# Meeting a dehydratase at its edge

An exposed strand edge offers backbone groups that need hydrogen-bond partners, while the greasy side chains beside it need cover. How does a small protein supply both? Here the target is a FabA/FabZ beta-hydroxyacyl-(acyl-carrier-protein) dehydratase from Flavobacteriaceae, and the binder is a 69-residue minibinder.

Target sequence: MLIKGFYTVLKTTVVDTNTIHVTIKLNKDHDVFNGHFPGNPITPGVCMIQTIKEITQDQVNSTLFLQTISNIKFTALINPNINAELILELSIIEDNNTVKIKNITKFTDGTIALKCNGTFIKN

Starting design: QNVFFEFFDDENEFLSAIAKLEYKLGADYPKTIREVKKGGKIYLVVVFPVEDDDDDYTYIFVKKIGDDD

Here is the predicted structure of the unmutated complex.
């Protein structure tokens, strides 16, 4: 799957006990954008899901298995030549080996790009 | 119901196929994304339930992403 270099974390803000806001910047030059499309890169939806998974793993300090992603709604194509900065609003709840998240990913102007809920199992 | 099932060896081809279909269908088109453990391997599975004017199609894109220890 995607390897480091797809994004960098610019800032992480703890909002409350279970909620963080993570600002990331996509690397518009990453190989993931080759072939779709020259001059108009389109971020594959799974790349955003993998990014959310990686940030969740760092937060819970465990590797995770993606059990389900539900209520997935991508509300904009993400073009890093236009908008490379995203804010992930993550609610993360650990219950034994289960990690549940709610995610709203926004552009820096507040426009929603993606909403989803996820369930992971700790490895 | 028609099913188009594709395994990808190359990660960029896998991601490109997904991006191209998402561009054609629109960012908000429903899809499911899951990891599957099978045969000691871990796979990433993306499913698009695509409705065409005349037919329904399900696109299933699969890429091995690791081994199950």
């Amino acid at each position: 799957m995607l390897i480091k270099g797809f994004y960098t974390v610019l800032k992480t803000t703890v909002v409350d006990t279970n909620t963080i806001h993570v600002t990331i910047k996509l690397n518009k030059d990453h190989d993931v954008f080759n072939g779709h499309f020259p001059g108009n890169p389109i971020t594959p939806g799974v790349c955003m899901i993998q990014t959310i998974k990686e940030i969740t793993q760092d937060q819970v300090n465990s590797t995770l298995f993606l059990q389900t992603i539900s209520n997935i709604k991508f509300t904009a194509l993400i073009n890093p030549n236009i908008n490379a900065e995203l804010i992930l609003e993550l609610s993360i709840i650990e219950d034994n080996n289960t990690v549940k998240i709610k995610n709203i990913t926004k552009f820096t102007d507040g426009t929603i790009a993606l909403k989803c809920n996820g369930t992971f199992i700790k490895n | 119901q028609n099913v188009f099932f594709e395994f990808f060896d190359d990660e960029n081809e896998f991601l490109s196929a997904i991006a191209k279909l998402e561009y054609k269908l629109g960012a908000d088109y429903p899809k499911t994304i899951r990891e599957v453990k099978k045969g000691g391997k871990i796979y990433l599975v993306v499913v698009f339930p695509v409705e065409d004017d005349d037919d329904d199609y399900t696109y299933i894109f699969v890429k091995k992403i690791g081994d199950d220890d």

All structures and binding outcomes below are computed, not measured. Each candidate mutates the working design, the best binder so far, and is compared with it.

## Helix 1 and strand 2

What do Phe14His, Glu22Tyr and Ala27Leu do together?

Prediction: The effect is strongly negative. Tyr22 keeps a hydrogen bond to the backbone of target Gly45 and His14 meets target Val32, but the binder shifts, and position 27 loses target Ala76 and Leu77. No single mutation can be blamed.

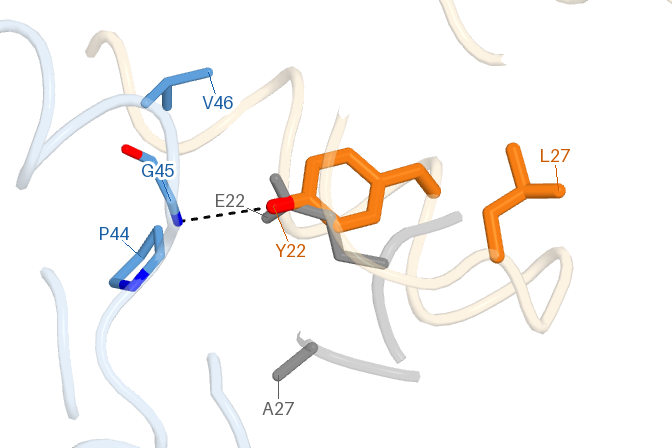
Glu22Tyr and Ala27Leu near target Pro44, Gly45 and Val46, with the old binder laid onto the new pose (old side chains gray, new ones orange, target residues blue). Dashes in these pictures mark polar contacts in a single prediction; only those that persist from model to model count as bonds in the text.

How about Glu11Leu, Lys31Ala, Arg34Lys and Glu35Gln?

Prediction: This candidate outperforms in silico and becomes the working design. Leu11 offers target Met1 a nonpolar neighbour, Ala31 reaches target Ile72 as well as Phe74, and Lys34 rests against target Thr68. Gln35 gives up a salt bridge to target Lys53 but keeps its hydrogen bonds to target Leu66. The gain belongs to the set.

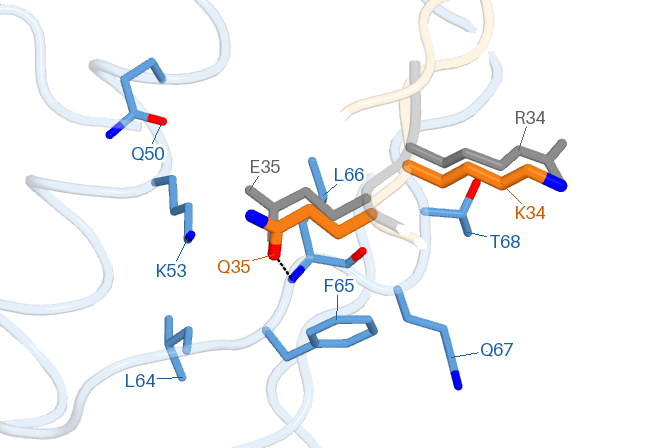
Glu35Gln and Arg34Lys beside target Lys53, Phe65, Leu66 and Thr68.

What follows from Glu22Leu, Ala31Lys and Ile42Val?

Prediction: They are highly damaging, and no reliable bound arrangement emerges. Leucine cannot make the side-chain hydrogen bond to target Gly45, and lysine puts length and charge beside target Ile72 and Phe74. Either could contribute.

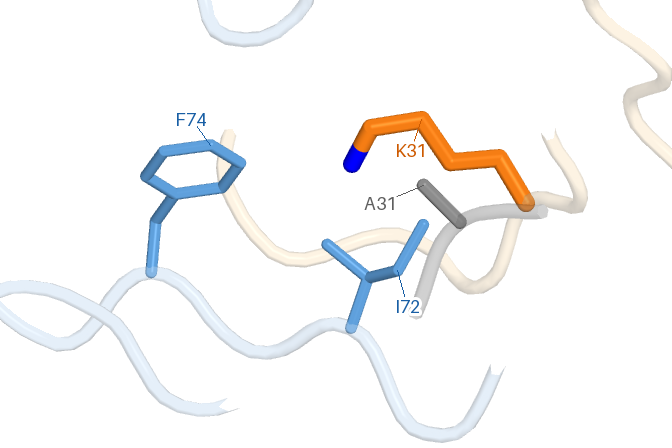
Ala31Lys with target Ile72 and Phe74.

And Ala31Leu alone?

Prediction: It is expected to reduce affinity. Leucine still contacts target Ile72 and Phe74, while the binder's Ile65 loses target Met1. The pair is hydrophobic, so the trouble is probably bulk.

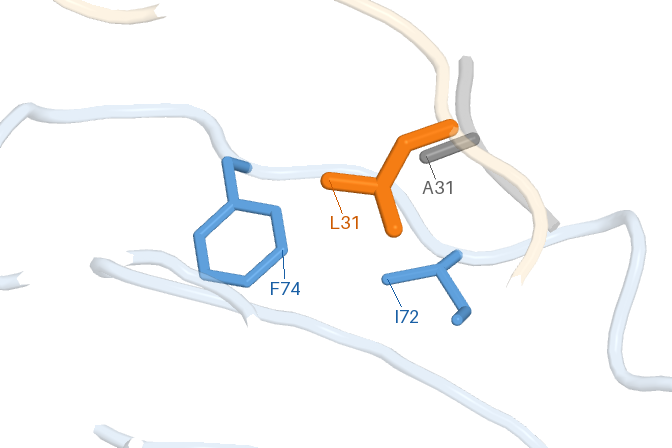
Ala31Leu beside target Ile72 and Phe74.

How does the binder respond to Ser16Tyr, Tyr23Lys, Ile33Ser and Leu44Ile?

Prediction: It underperforms badly in silico, with no dependable placement on the target. Ile33 had covered target Val46, Ile49 and Ile72, a nonpolar patch that small, polar serine should suit poorly. The other mutations prevent a firm attribution.

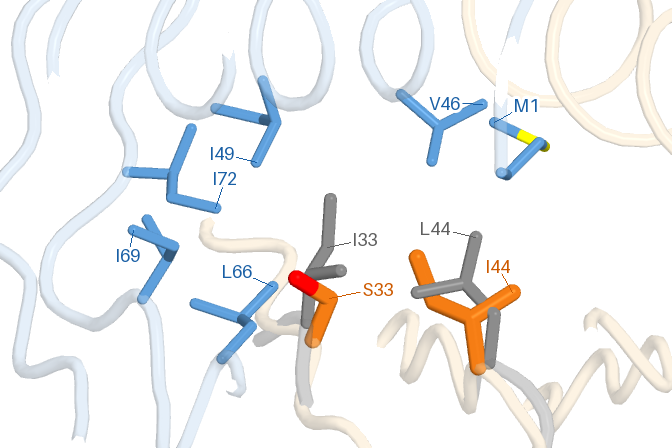
Ile33Ser and Leu44Ile laid onto the earlier design's pose, near target Met1, Val46, Ile49 and Ile72.

## Around target Gly45 and Val46

What happens when Glu22Asp shortens an acid by one carbon?

Prediction: The effect is sharply negative. Asp22 still bonds to the backbone of target Gly45, but binder Leu11 and Leu44 lose target Met1, and Ala31 loses target Ile72. The shorter arm may keep its bond only by pulling the binder out of position.

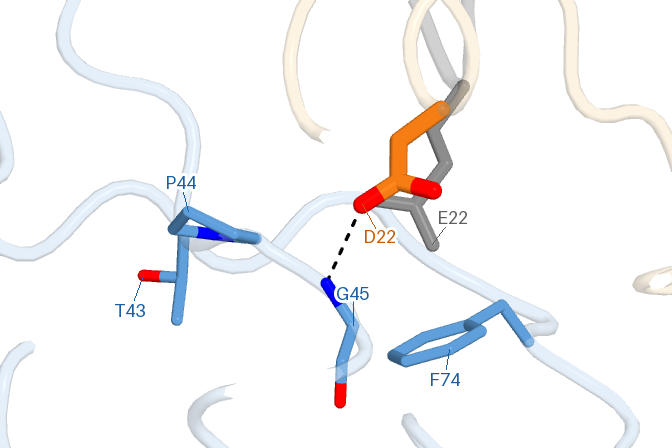
Glu22Asp near target Thr43, Pro44, Gly45 and Phe74.

Where do Ile18Glu, Lys20Gly, Ala31Val and Val46Leu lead?

Prediction: They are expected to reduce affinity greatly. Glu18 gains hydrogen bonds to the backbone of target Gly45 and Val46, but brings charge to a formerly nonpolar contact. Gly20 scarcely reaches target Phe37, and Val31 loses target Phe74. New hydrogen bonds do not guarantee a better design.

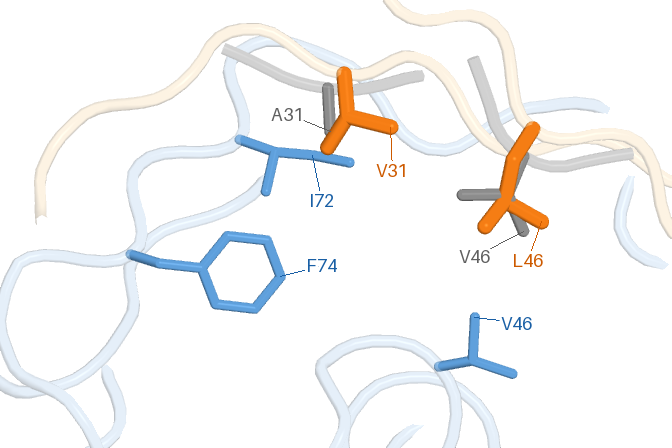
Ala31Val and Val46Leu with target Val46, Ile72 and Phe74.

## Along strand 2

What does Gln35Leu do?

Prediction: It is severely damaging. Leucine keeps contact with target Phe65 and Leu66, but both the side-chain and main-chain hydrogen bonds to the Leu66 backbone disappear. A polar tip probably helps hold this end of the strand in place.

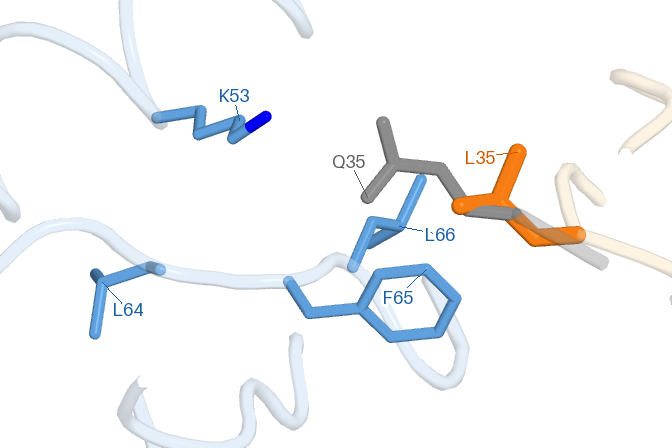
Gln35Leu near target Lys53, Phe65 and Leu66.

What about Ala19Gln, Ala27Val, Ile33Ser and Leu44Gln?

Prediction: The effect is heavily negative, leaving no trustworthy model of the complex. Ala19 had nestled against target His36 and Pro44, and Leu44 against target Met1 and Val46. Both become polar, as does position 33, so lost hydrophobic contact is a plausible cause.

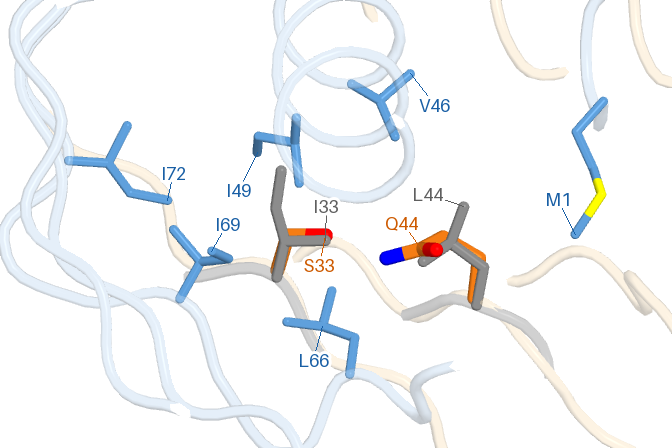
Ile33Ser and Leu44Gln with target Met1, Val46, Ile49 and Ile72.

How do Leu11Val, Tyr29Val and Ile33Met fare?

Prediction: The trio underperforms in silico. Met33 preserves the contacts of isoleucine, whereas the valines only graze target Met1 and Phe74, where Leu11 and Tyr29 sat firmly. Their shorter reach may explain the decline.

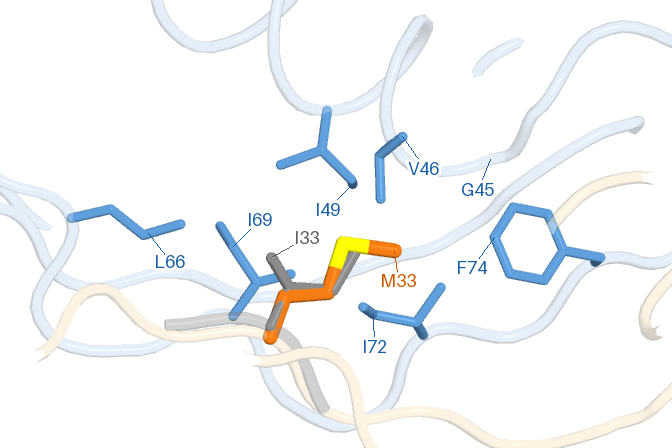
Ile33Met among target Val46, Ile49, Leu66 and Ile72.

Does Thr32Ile make a difference?

Prediction: It is advantageous and joins the working design. Either residue merely brushes target Thr68, Ile69 and Ile72, and binder Leu44 loses target Met1, so the contacts do not explain the gain.

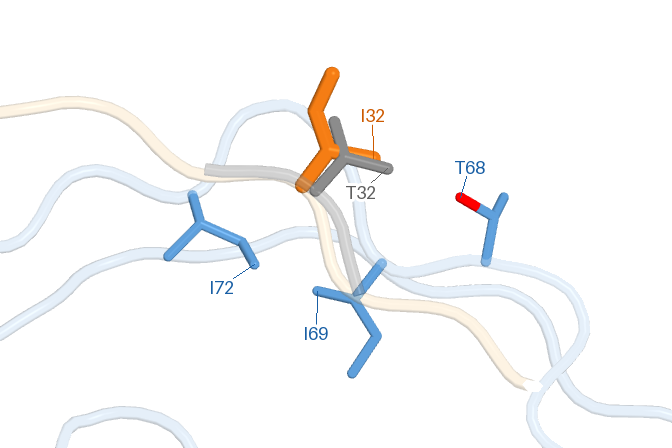
Thr32Ile near target Thr68, Ile69 and Ile72.

What comes of Asn12Gln, Ile33Val and Gln35Glu?

Prediction: Together they are expected to enhance affinity, and all are carried forward. Asn12 hardly reached target Asp31, while the longer Gln12 bonds to the backbone of target Asp31, Val32 and Asn34. Val33 trades target Val46 for Leu66, and Glu35 restores the salt bridge to target Lys53. Their separate contributions are unknown.

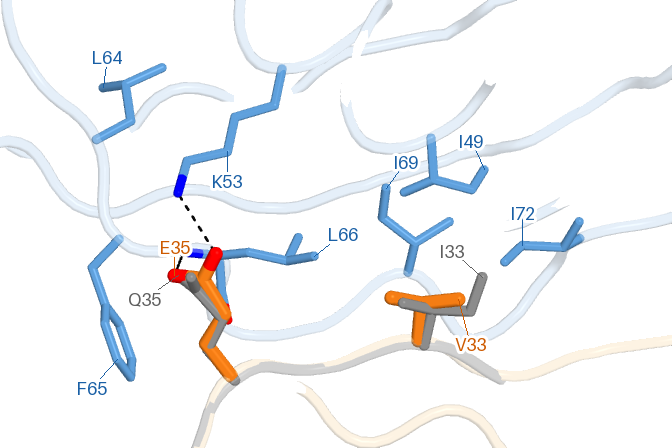
Ile33Val and Gln35Glu with target Ile49, Lys53, Leu66 and Ile72.

## Around target Phe37 and Phe74

What is the effect of Gln12Asn, Lys20Glu and Ala31Gln?

Prediction: It is negative. Asn12 gives up the hydrogen bonds of glutamine, and Glu20 largely slips off target Phe37. Position 31 loses its backbone bond to target Ile72, and binder Tyr29 its backbone bond to target Phe74, suggesting looser strand pairing.

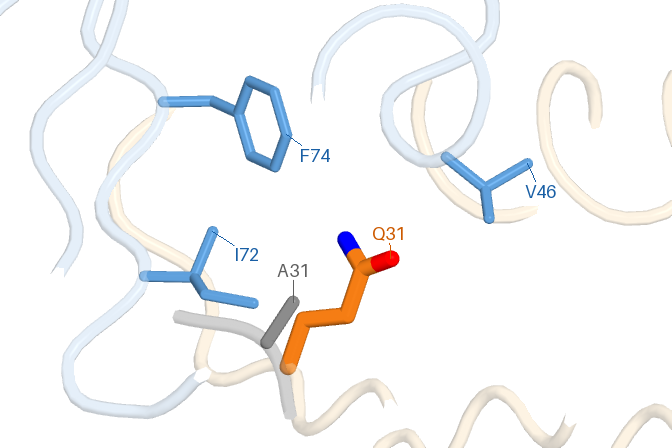
Ala31Gln near target Val46, Ile72 and Phe74.

How does Tyr23Lys behave on its own?

Prediction: It is tolerated, with no clear change, so Tyr23 stays. Lysine lies against target Phe37 and Ile42 as tyrosine does, presumably using its hydrocarbon stem. This makes it a less likely culprit in the earlier candidate that included it.

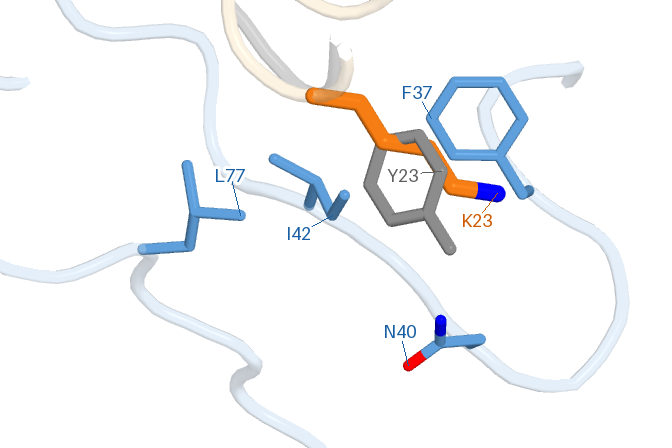
Tyr23Lys beside target Phe37, Asn40, Ile42 and Leu77.

What does Ala31Arg bring?

Prediction: It is damaging. Arginine still touches target Ile72 and Phe74, but the backbone bonds from binder positions 31 and 29 to those residues vanish, as does the salt bridge from binder Asp28 to target Lys73. As with leucine, size seems to be the problem.

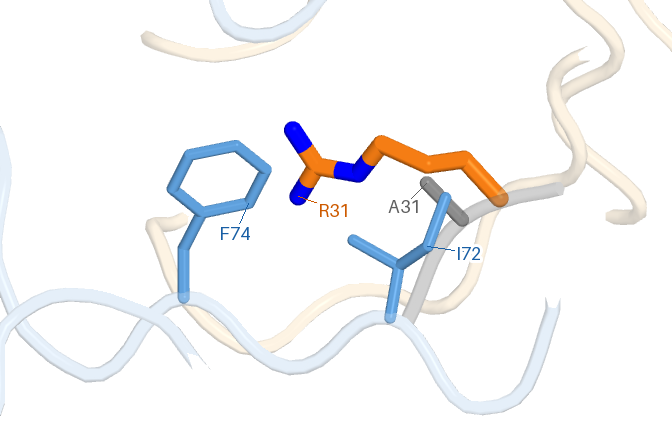
Ala31Arg with target Ile72 and Phe74.

And Tyr29Ile?

Prediction: The effect is neutral, and Tyr29 is retained. Isoleucine keeps both the backbone bond and the side-chain contact with target Phe74, although binder Asp28 loses its salt bridge. An aromatic ring appears optional here.

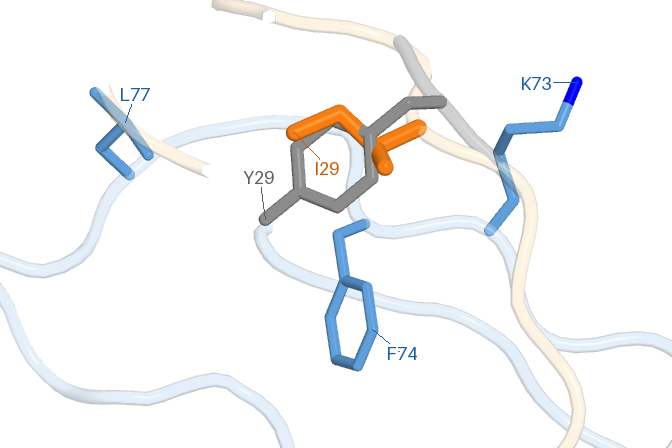
Tyr29Ile near target Lys73, Phe74 and Leu77.

## The whole interface

The best design carries Glu11Leu, Asn12Gln, Lys31Ala, Thr32Ile, Ile33Val and Arg34Lys, with position 35 back at glutamate. It far outperforms the start in silico, and its interface is predicted with confidence.

Final design: QNVFFEFFDDLQEFLSAIAKLEYKLGADYPAIVKEVKKGGKIYLVVVFPVEDDDDDYTYIFVKKIGDDD

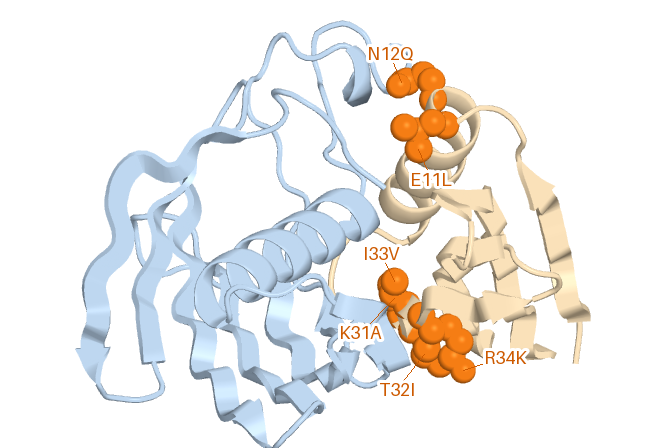
The final complex, with the target pale blue, the binder pale orange and side chains that differ from the start as orange spheres.

The predictions favor a binder whose strand 2 pairs with the backbone of target Leu66, Ile69, Ile72 and Phe74. That strand does best with a sizeable hydrophobic residue at 29, little alanine at 31, isoleucine at 32, a nonpolar residue at 33, and glutamate or glutamine at 35.

On helix 1, they favor the full reach of Glu22 toward target Gly45. Leu11 against target Met1 and Gln12 against the backbone around target Val32 also look useful, though neither is tested alone. Position 23 accepts tyrosine or lysine.

The clearest things to avoid are bulk at 31, aspartate at 22 and leucine at 35. Polar replacements at binder positions 18, 19, 33 and 44 are also suspect, although that evidence comes only from combined mutations.